The target was the putative ribosomal protein YlxQ from Eubacteriales.

Target sequence: MDRIYSLLGLAKKAGQLLSGDETCERAIKSGKSVLVIVAEDASENTKDKFKSMCVFRDISYRVYGEKLELGRCTGKEIRSVISIQSKDFKNGLLKLIDNQINESGGEGIG

Starting antibody Fv, with the heavy chain (HC) and light chain (LC) each numbered sequentially: VH: QVQLVQSGAEVKKPGASVKVSCKAFGYNFFLHIIHWVRQAPGQGLEWVGWIHPGLGKTNYAQKFQGRVTMTRDTSISTAYMELSRLRSDDTAVYYCARQLRGKLFLDIWGQGTMVTVSS VL: DIQMTQSPSSVSASVGDRVTIACRASESVLTDYNWYQQRPGKAPQLLIYAADTLHSGVPSRFSGSGSGTDFTLTINSLQPEDFATYYCQQWYDMKNTFGGGTKLEIK

All structures and binding effects here were computed and would need confirming by experiment.

The first candidate, LC Y92->R + LC D93->I, was predicted to bind much more weakly than the starting design. In CDR-L3, LC Y92 had rested against target K29 and made a backbone hydrogen bond to target R57, while LC D93 had only grazed K29. Adding a positive charge and removing a negative one beside two basic residues may have caused repulsion. However, the candidate could not be placed reliably on the target, and neither mutation was tested alone.

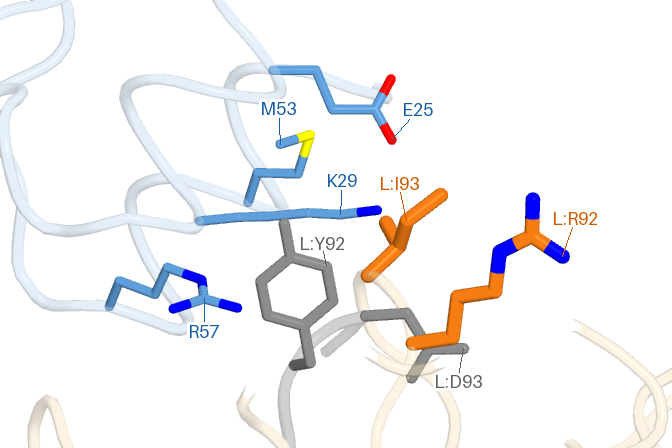
LC Y92->R + LC D93->I near target E25, K29, M53 and R57, with old side chains in gray, new ones in orange and target residues in blue. In every panel, a dashed line is a polar contact in that particular model; the discussion ignores those that don't recur across predictions.

With HC I33->T + LC M94->E, the modelled interface deteriorated sharply. HC I33 in CDR-H1 had touched target V55, and LC M94 in CDR-L3 had lain across target S52, M53 and F56. Both mutations brought polar groups to a largely nonpolar patch, but without a dependable model of the complex, their separate effects remained unclear.

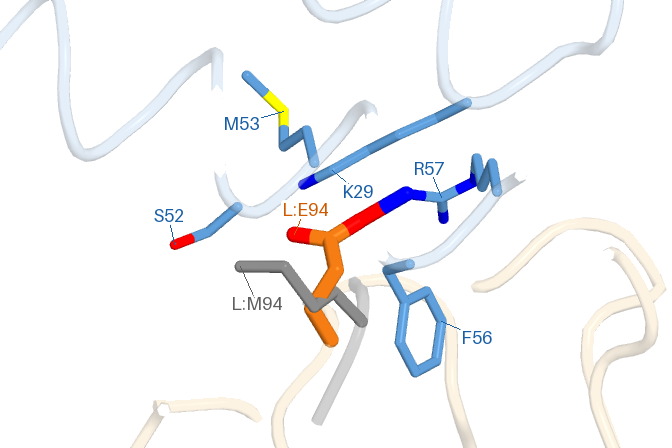
LC M94->E with target K29, S52, M53, F56 and R57.

HC W50->Y + HC R101->H was computed to be strongly unfavorable, so the starting design remained the running best. HC W50 in CDR-H2 had covered target S52, V55 and F56, and HC R101 in CDR-H3 had formed a salt bridge with target D58. Tyrosine offers a smaller ring surface, and histidine is shorter than arginine and mostly uncharged. No trustworthy binding geometry emerged to show which difference mattered.

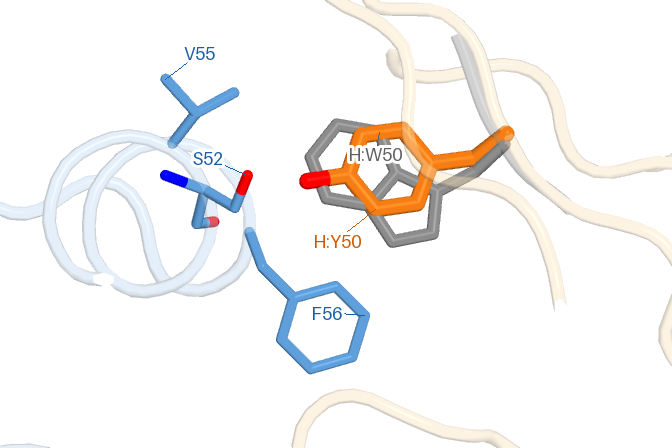
HC W50->Y laid onto the earlier design's pose, beside target S52, V55 and F56.

The pair HC F30->T + LC Y33->L was predicted to be advantageous, and both mutations were carried forward in a new running best. Neither position, in CDR-H1 and CDR-L1 respectively, touched the target consistently before or after. The new contact appeared elsewhere, between LC N96 and target F56. Replacing two aromatic side chains with smaller ones may have let the loops settle differently, although the benefit could not be assigned to either mutation.

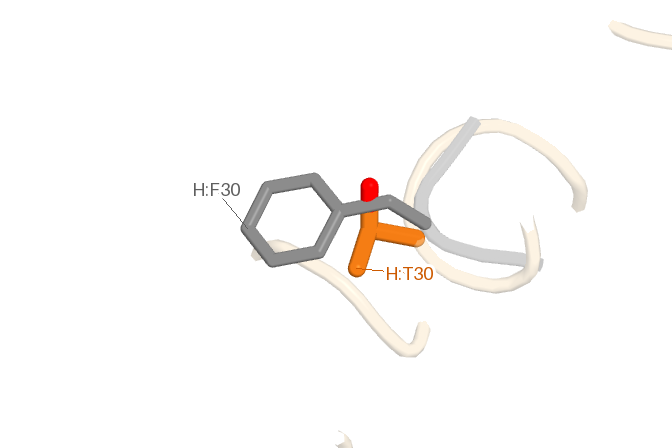
HC F30->T, with no target residue near enough to be drawn.

LC D32->F left predicted binding about the same and was not kept. This CDR-L1 aspartate had formed a salt bridge with target R57, whereas phenylalanine leaned on target S30. Target R57 also lost its contact with HC L104 but gained a backbone hydrogen bond with LC W91. The gains and losses seemed to balance, suggesting that this salt bridge was replaceable.

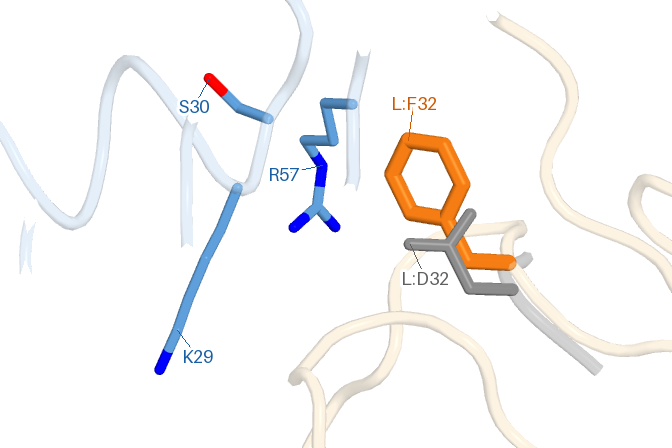
LC D32->F alongside target K29, S30 and R57.

The candidate carrying HC L55->Q was predicted to bind more weakly than the running best. From CDR-H2, leucine had packed against target V55 and I109, while glutamine only brushed target K51 and V55. The contacts of HC L104 with target R57 and of LC N96 with target F56 also disappeared. A polar amide was probably a poor substitute for a hydrocarbon next to two aliphatic side chains.

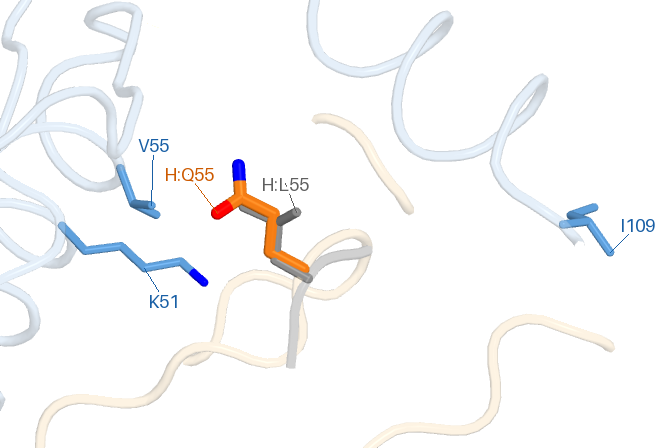
HC L55->Q with target K51, V55 and I109.

HC H52->R + LC M94->E was predicted to be severely damaging. HC H52 in CDR-H2 had sat against target V55, and LC M94 against target S52, M53 and F56. Placing two charged side chains there may have carried a high cost in lost hydration. The modelled complex was too uncertain to reveal new contacts, and neither mutation could be blamed individually.

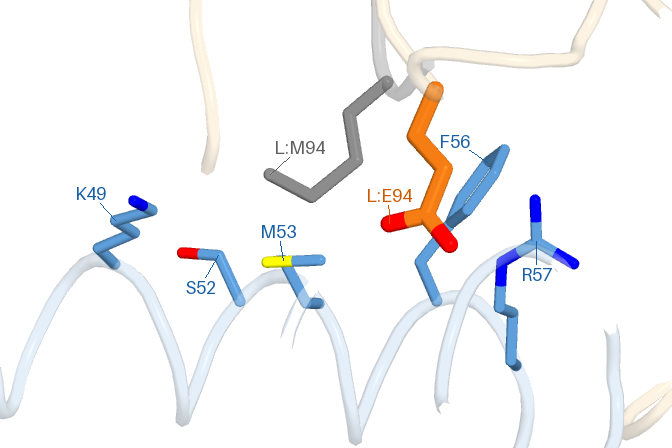
LC M94->E superimposed on the earlier design's pose, with target K49, S52, M53, F56 and R57.

With HC K57->V, the modelled interface improved, and this candidate became the running best. The CDR-H2 lysine had made a salt bridge with target D48, a hydrogen bond to target S52, and packing contacts with target K51 and S52. Valine gave up both polar interactions, kept the packing and added target V55. Elsewhere, LC D93 formed a salt bridge with target K29. Exposed salt bridges often contribute little because water competes for both partners, so a compact nonpolar contact may have been worth more than the flexible lysine's bonds.

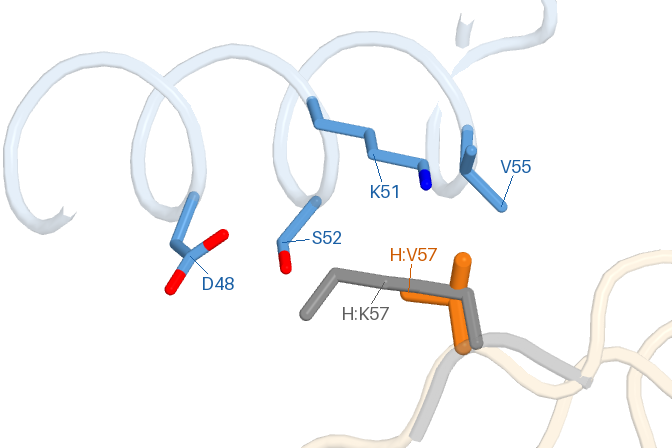
HC K57->V among target D48, K51, S52 and V55.

HC W50->F was predicted to be tolerated, with no advantage that would displace the running best. Tryptophan had spanned target S52, V55 and F56, while phenylalanine reached only F56, and LC N96 lost its own contact with that residue. An aromatic ring against target F56 apparently supplied most of what this position needed in this background.

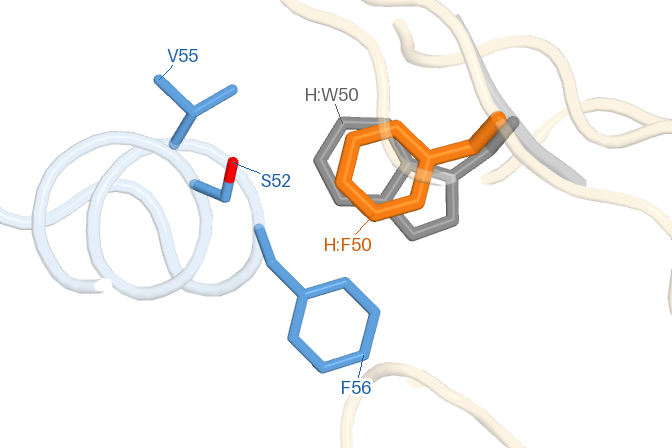
HC W50->F facing target S52, V55 and F56.

The mutation HC T58->D was computed to be roughly neutral and was not retained. Both threonine and aspartate at this CDR-H2 position made only glancing contact with target S52. So peripheral a side chain could probably keep its new charge in water.

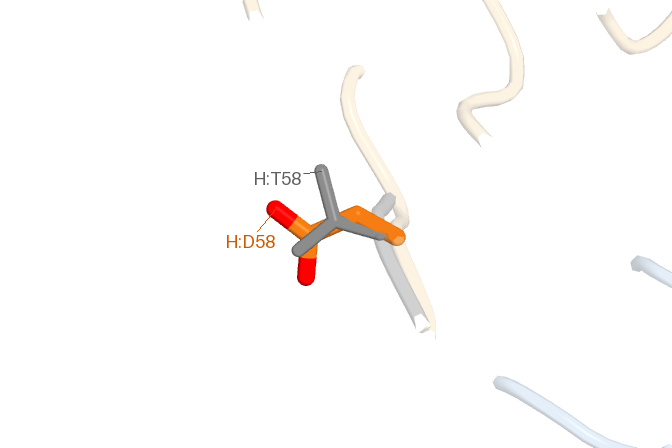
HC T58->D, with no target residue within drawing range.

For HC V57->D, the prediction was much weaker binding. Aspartate formed a salt bridge with target K51 but lost valine's packing against target K51, S52 and V55. The losses spread further, as HC W50 parted from target S52, HC L104 parted from target F56, and the salt bridge between LC D93 and target K29 broke. A complementary charge nearby apparently could not repay the loss of nonpolar contact.

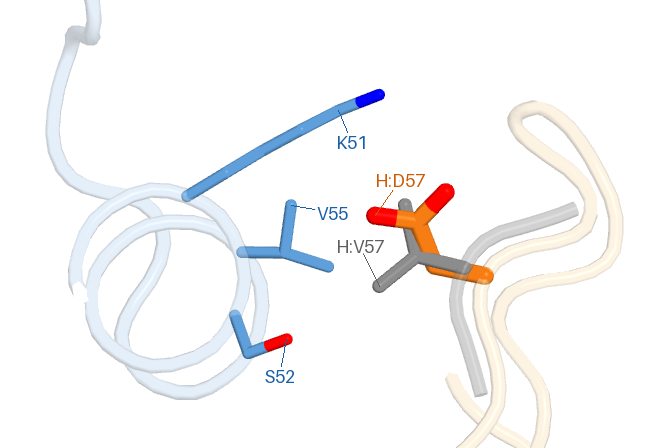
HC V57->D next to target K51, S52 and V55.

HC R101->Q made little difference to predicted binding, and the running best kept its arginine. Glutamine still lay against target D58, although it could no longer form the salt bridge. This suggested that a long polar side chain was sufficient here and that the charge pairing added little.

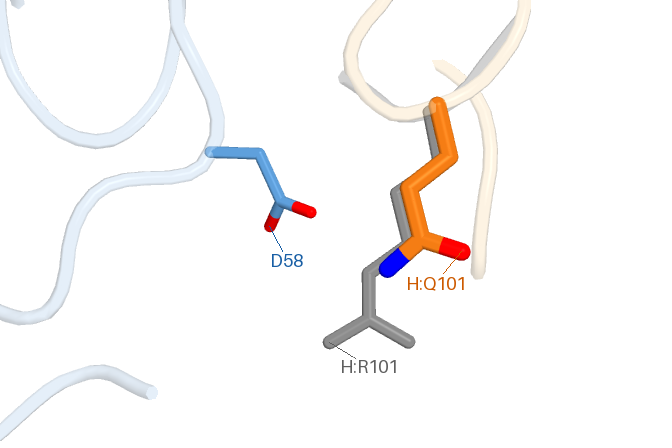
HC R101->Q beside target D58.

HC I33->M was computed to be unfavorable. Isoleucine had contacted target V55, whereas the longer methionine met target F56 instead. HC V57 also lost contact with target K51, and LC D93 lost its salt bridge with target K29. Since both side chains are hydrophobic, shape was the likely cause, with the branched isoleucine fitting better beside target V55.

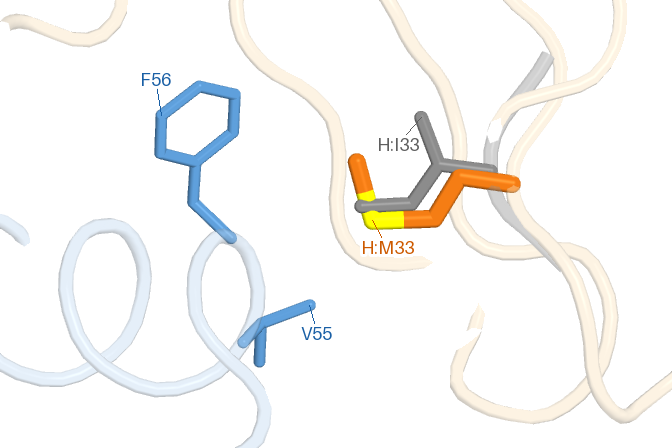
HC I33->M with target V55 and F56.

After HC V57->T, the modelled interface deteriorated. Threonine only skimmed target K51, S52 and V55, where valine had packed, and the salt bridge from LC D93 to target K29 was again lost. Threonine has nearly the shape of valine, with a hydroxyl in place of one methyl group. Together with the lysine and aspartate results, this pointed to a preference for nonpolar character at HC position 57.

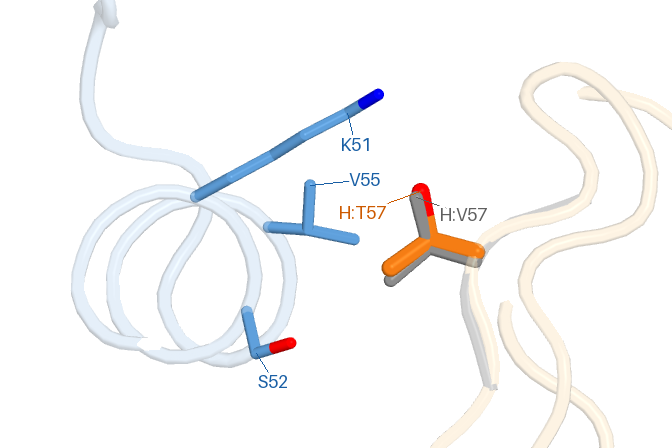
HC V57->T near target K51, S52 and V55.

HC L104->D was predicted to be damaging. In CDR-H3, leucine had nestled against target F56 and R57. Aspartate hardly reached R57 and formed no salt bridge with it, while LC D93 lost its pairing with target K29. The shorter, charged side chain probably removed useful hydrophobic surface without achieving the geometry that an ion pair needs.

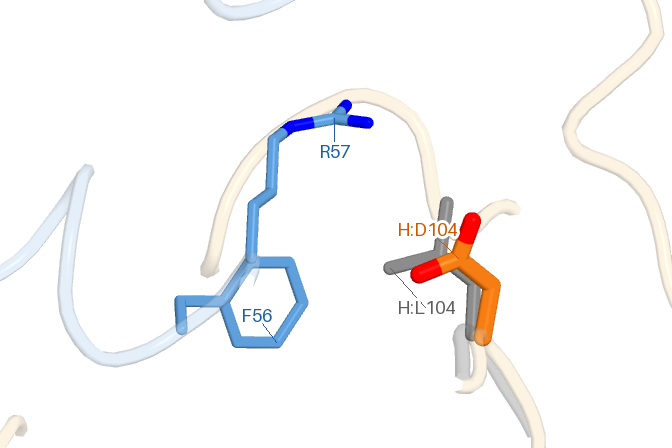
HC L104->D with target F56 and R57.

The candidate with LC W91->M was predicted to bind more tightly and became the running best. Methionine at this CDR-L3 position contacted target F56, as tryptophan had. HC I33 now reached F56 as well, while LC N96 lost its contact there and HC V57 lost its contact with target K51. A slimmer, more flexible side chain may have let the target's ring sit better between the two chains, although the contacts alone did not clearly explain the gain.

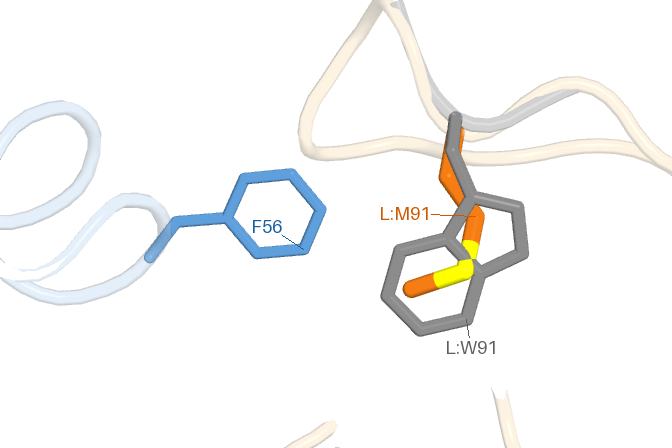
LC W91->M beside target F56.

LC T31->D + LC M94->E was predicted to be tolerated, leaving the running best unchanged. LC position 31 in CDR-L1 had no persistent target contact with either residue. LC E94 kept methionine's contacts with target M53 and F56, plausibly through its methylene groups, but not the one with target S52. That serine also lost HC W50 and gained a hydrogen bond with HC N59. Glutamate was therefore acceptable in this setting, and the large losses in the earlier pairs containing it may have reflected the partner mutations or the different backgrounds.

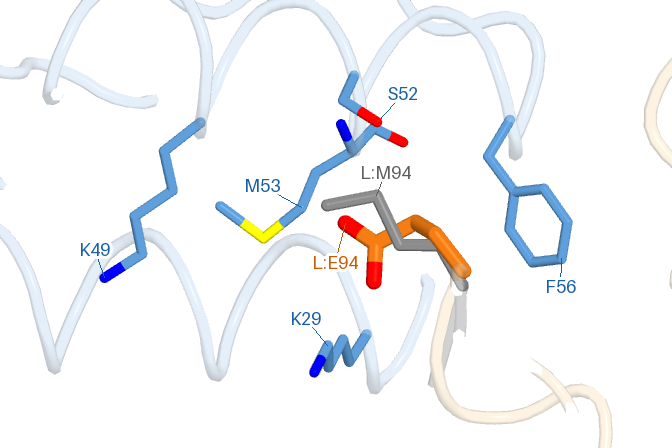
LC M94->E among target K29, K49, S52, M53 and F56.

The overall best design carried HC F30->T + HC K57->V + LC Y33->L + LC W91->M. It was predicted to bind much more tightly than the starting design, and its interface was modelled with confidence.

Final sequence: VH: QVQLVQSGAEVKKPGASVKVSCKAFGYNFTLHIIHWVRQAPGQGLEWVGWIHPGLGVTNYAQKFQGRVTMTRDTSISTAYMELSRLRSDDTAVYYCARQLRGKLFLDIWGQGTMVTVSS VL: DIQMTQSPSSVSASVGDRVTIACRASESVLTDLNWYQQRPGKAPQLLIYAADTLHSGVPSRFSGSGSGTDFTLTINSLQPEDFATYYCQQMYDMKNTFGGGTKLEIK

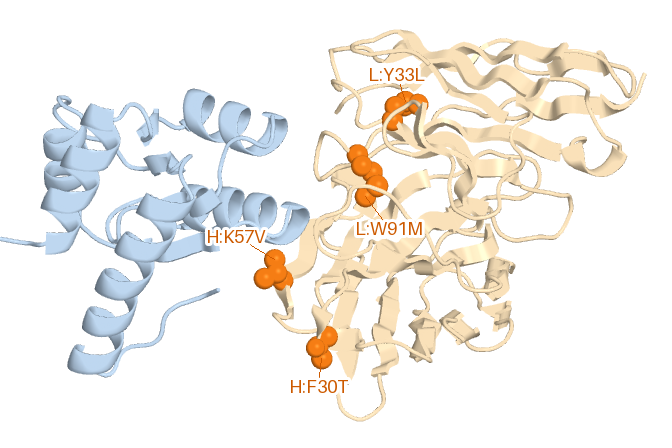
The whole final complex, with the target in pale blue, the binder in pale orange and the side chains that differ from the start as orange spheres.

Overall, the predictions favored a binder that enclosed V55 and F56, on a target helix, with largely nonpolar side chains. Target V55 was met by HC I33, W50, H52, L55 and V57. Target F56 was surrounded by HC I33, W50, Q99 and L104 and by LC M91 and M94, with HC Q99 also hydrogen bonding to its backbone. The preferred choices were branched aliphatic residues at HC positions 33, 55, 57 and 104, tryptophan or phenylalanine at HC 50, and methionine over tryptophan at LC 91. Away from the contact surface, HC T30 and LC L33 were favored as a pair.

Around that core, the best design kept LC Y92 against target K29 and R57, and LC D93 paired with K29, although these two binder positions were only tested together. The salt bridges from LC D32 to target R57 and from HC R101 to target D58 could each be given up at little predicted cost. The predictions argued against putting polar or charged residues at HC 55, 57 or 104, substituting methionine at HC 33, and trading close hydrophobic packing around target V55 and F56 for a salt bridge.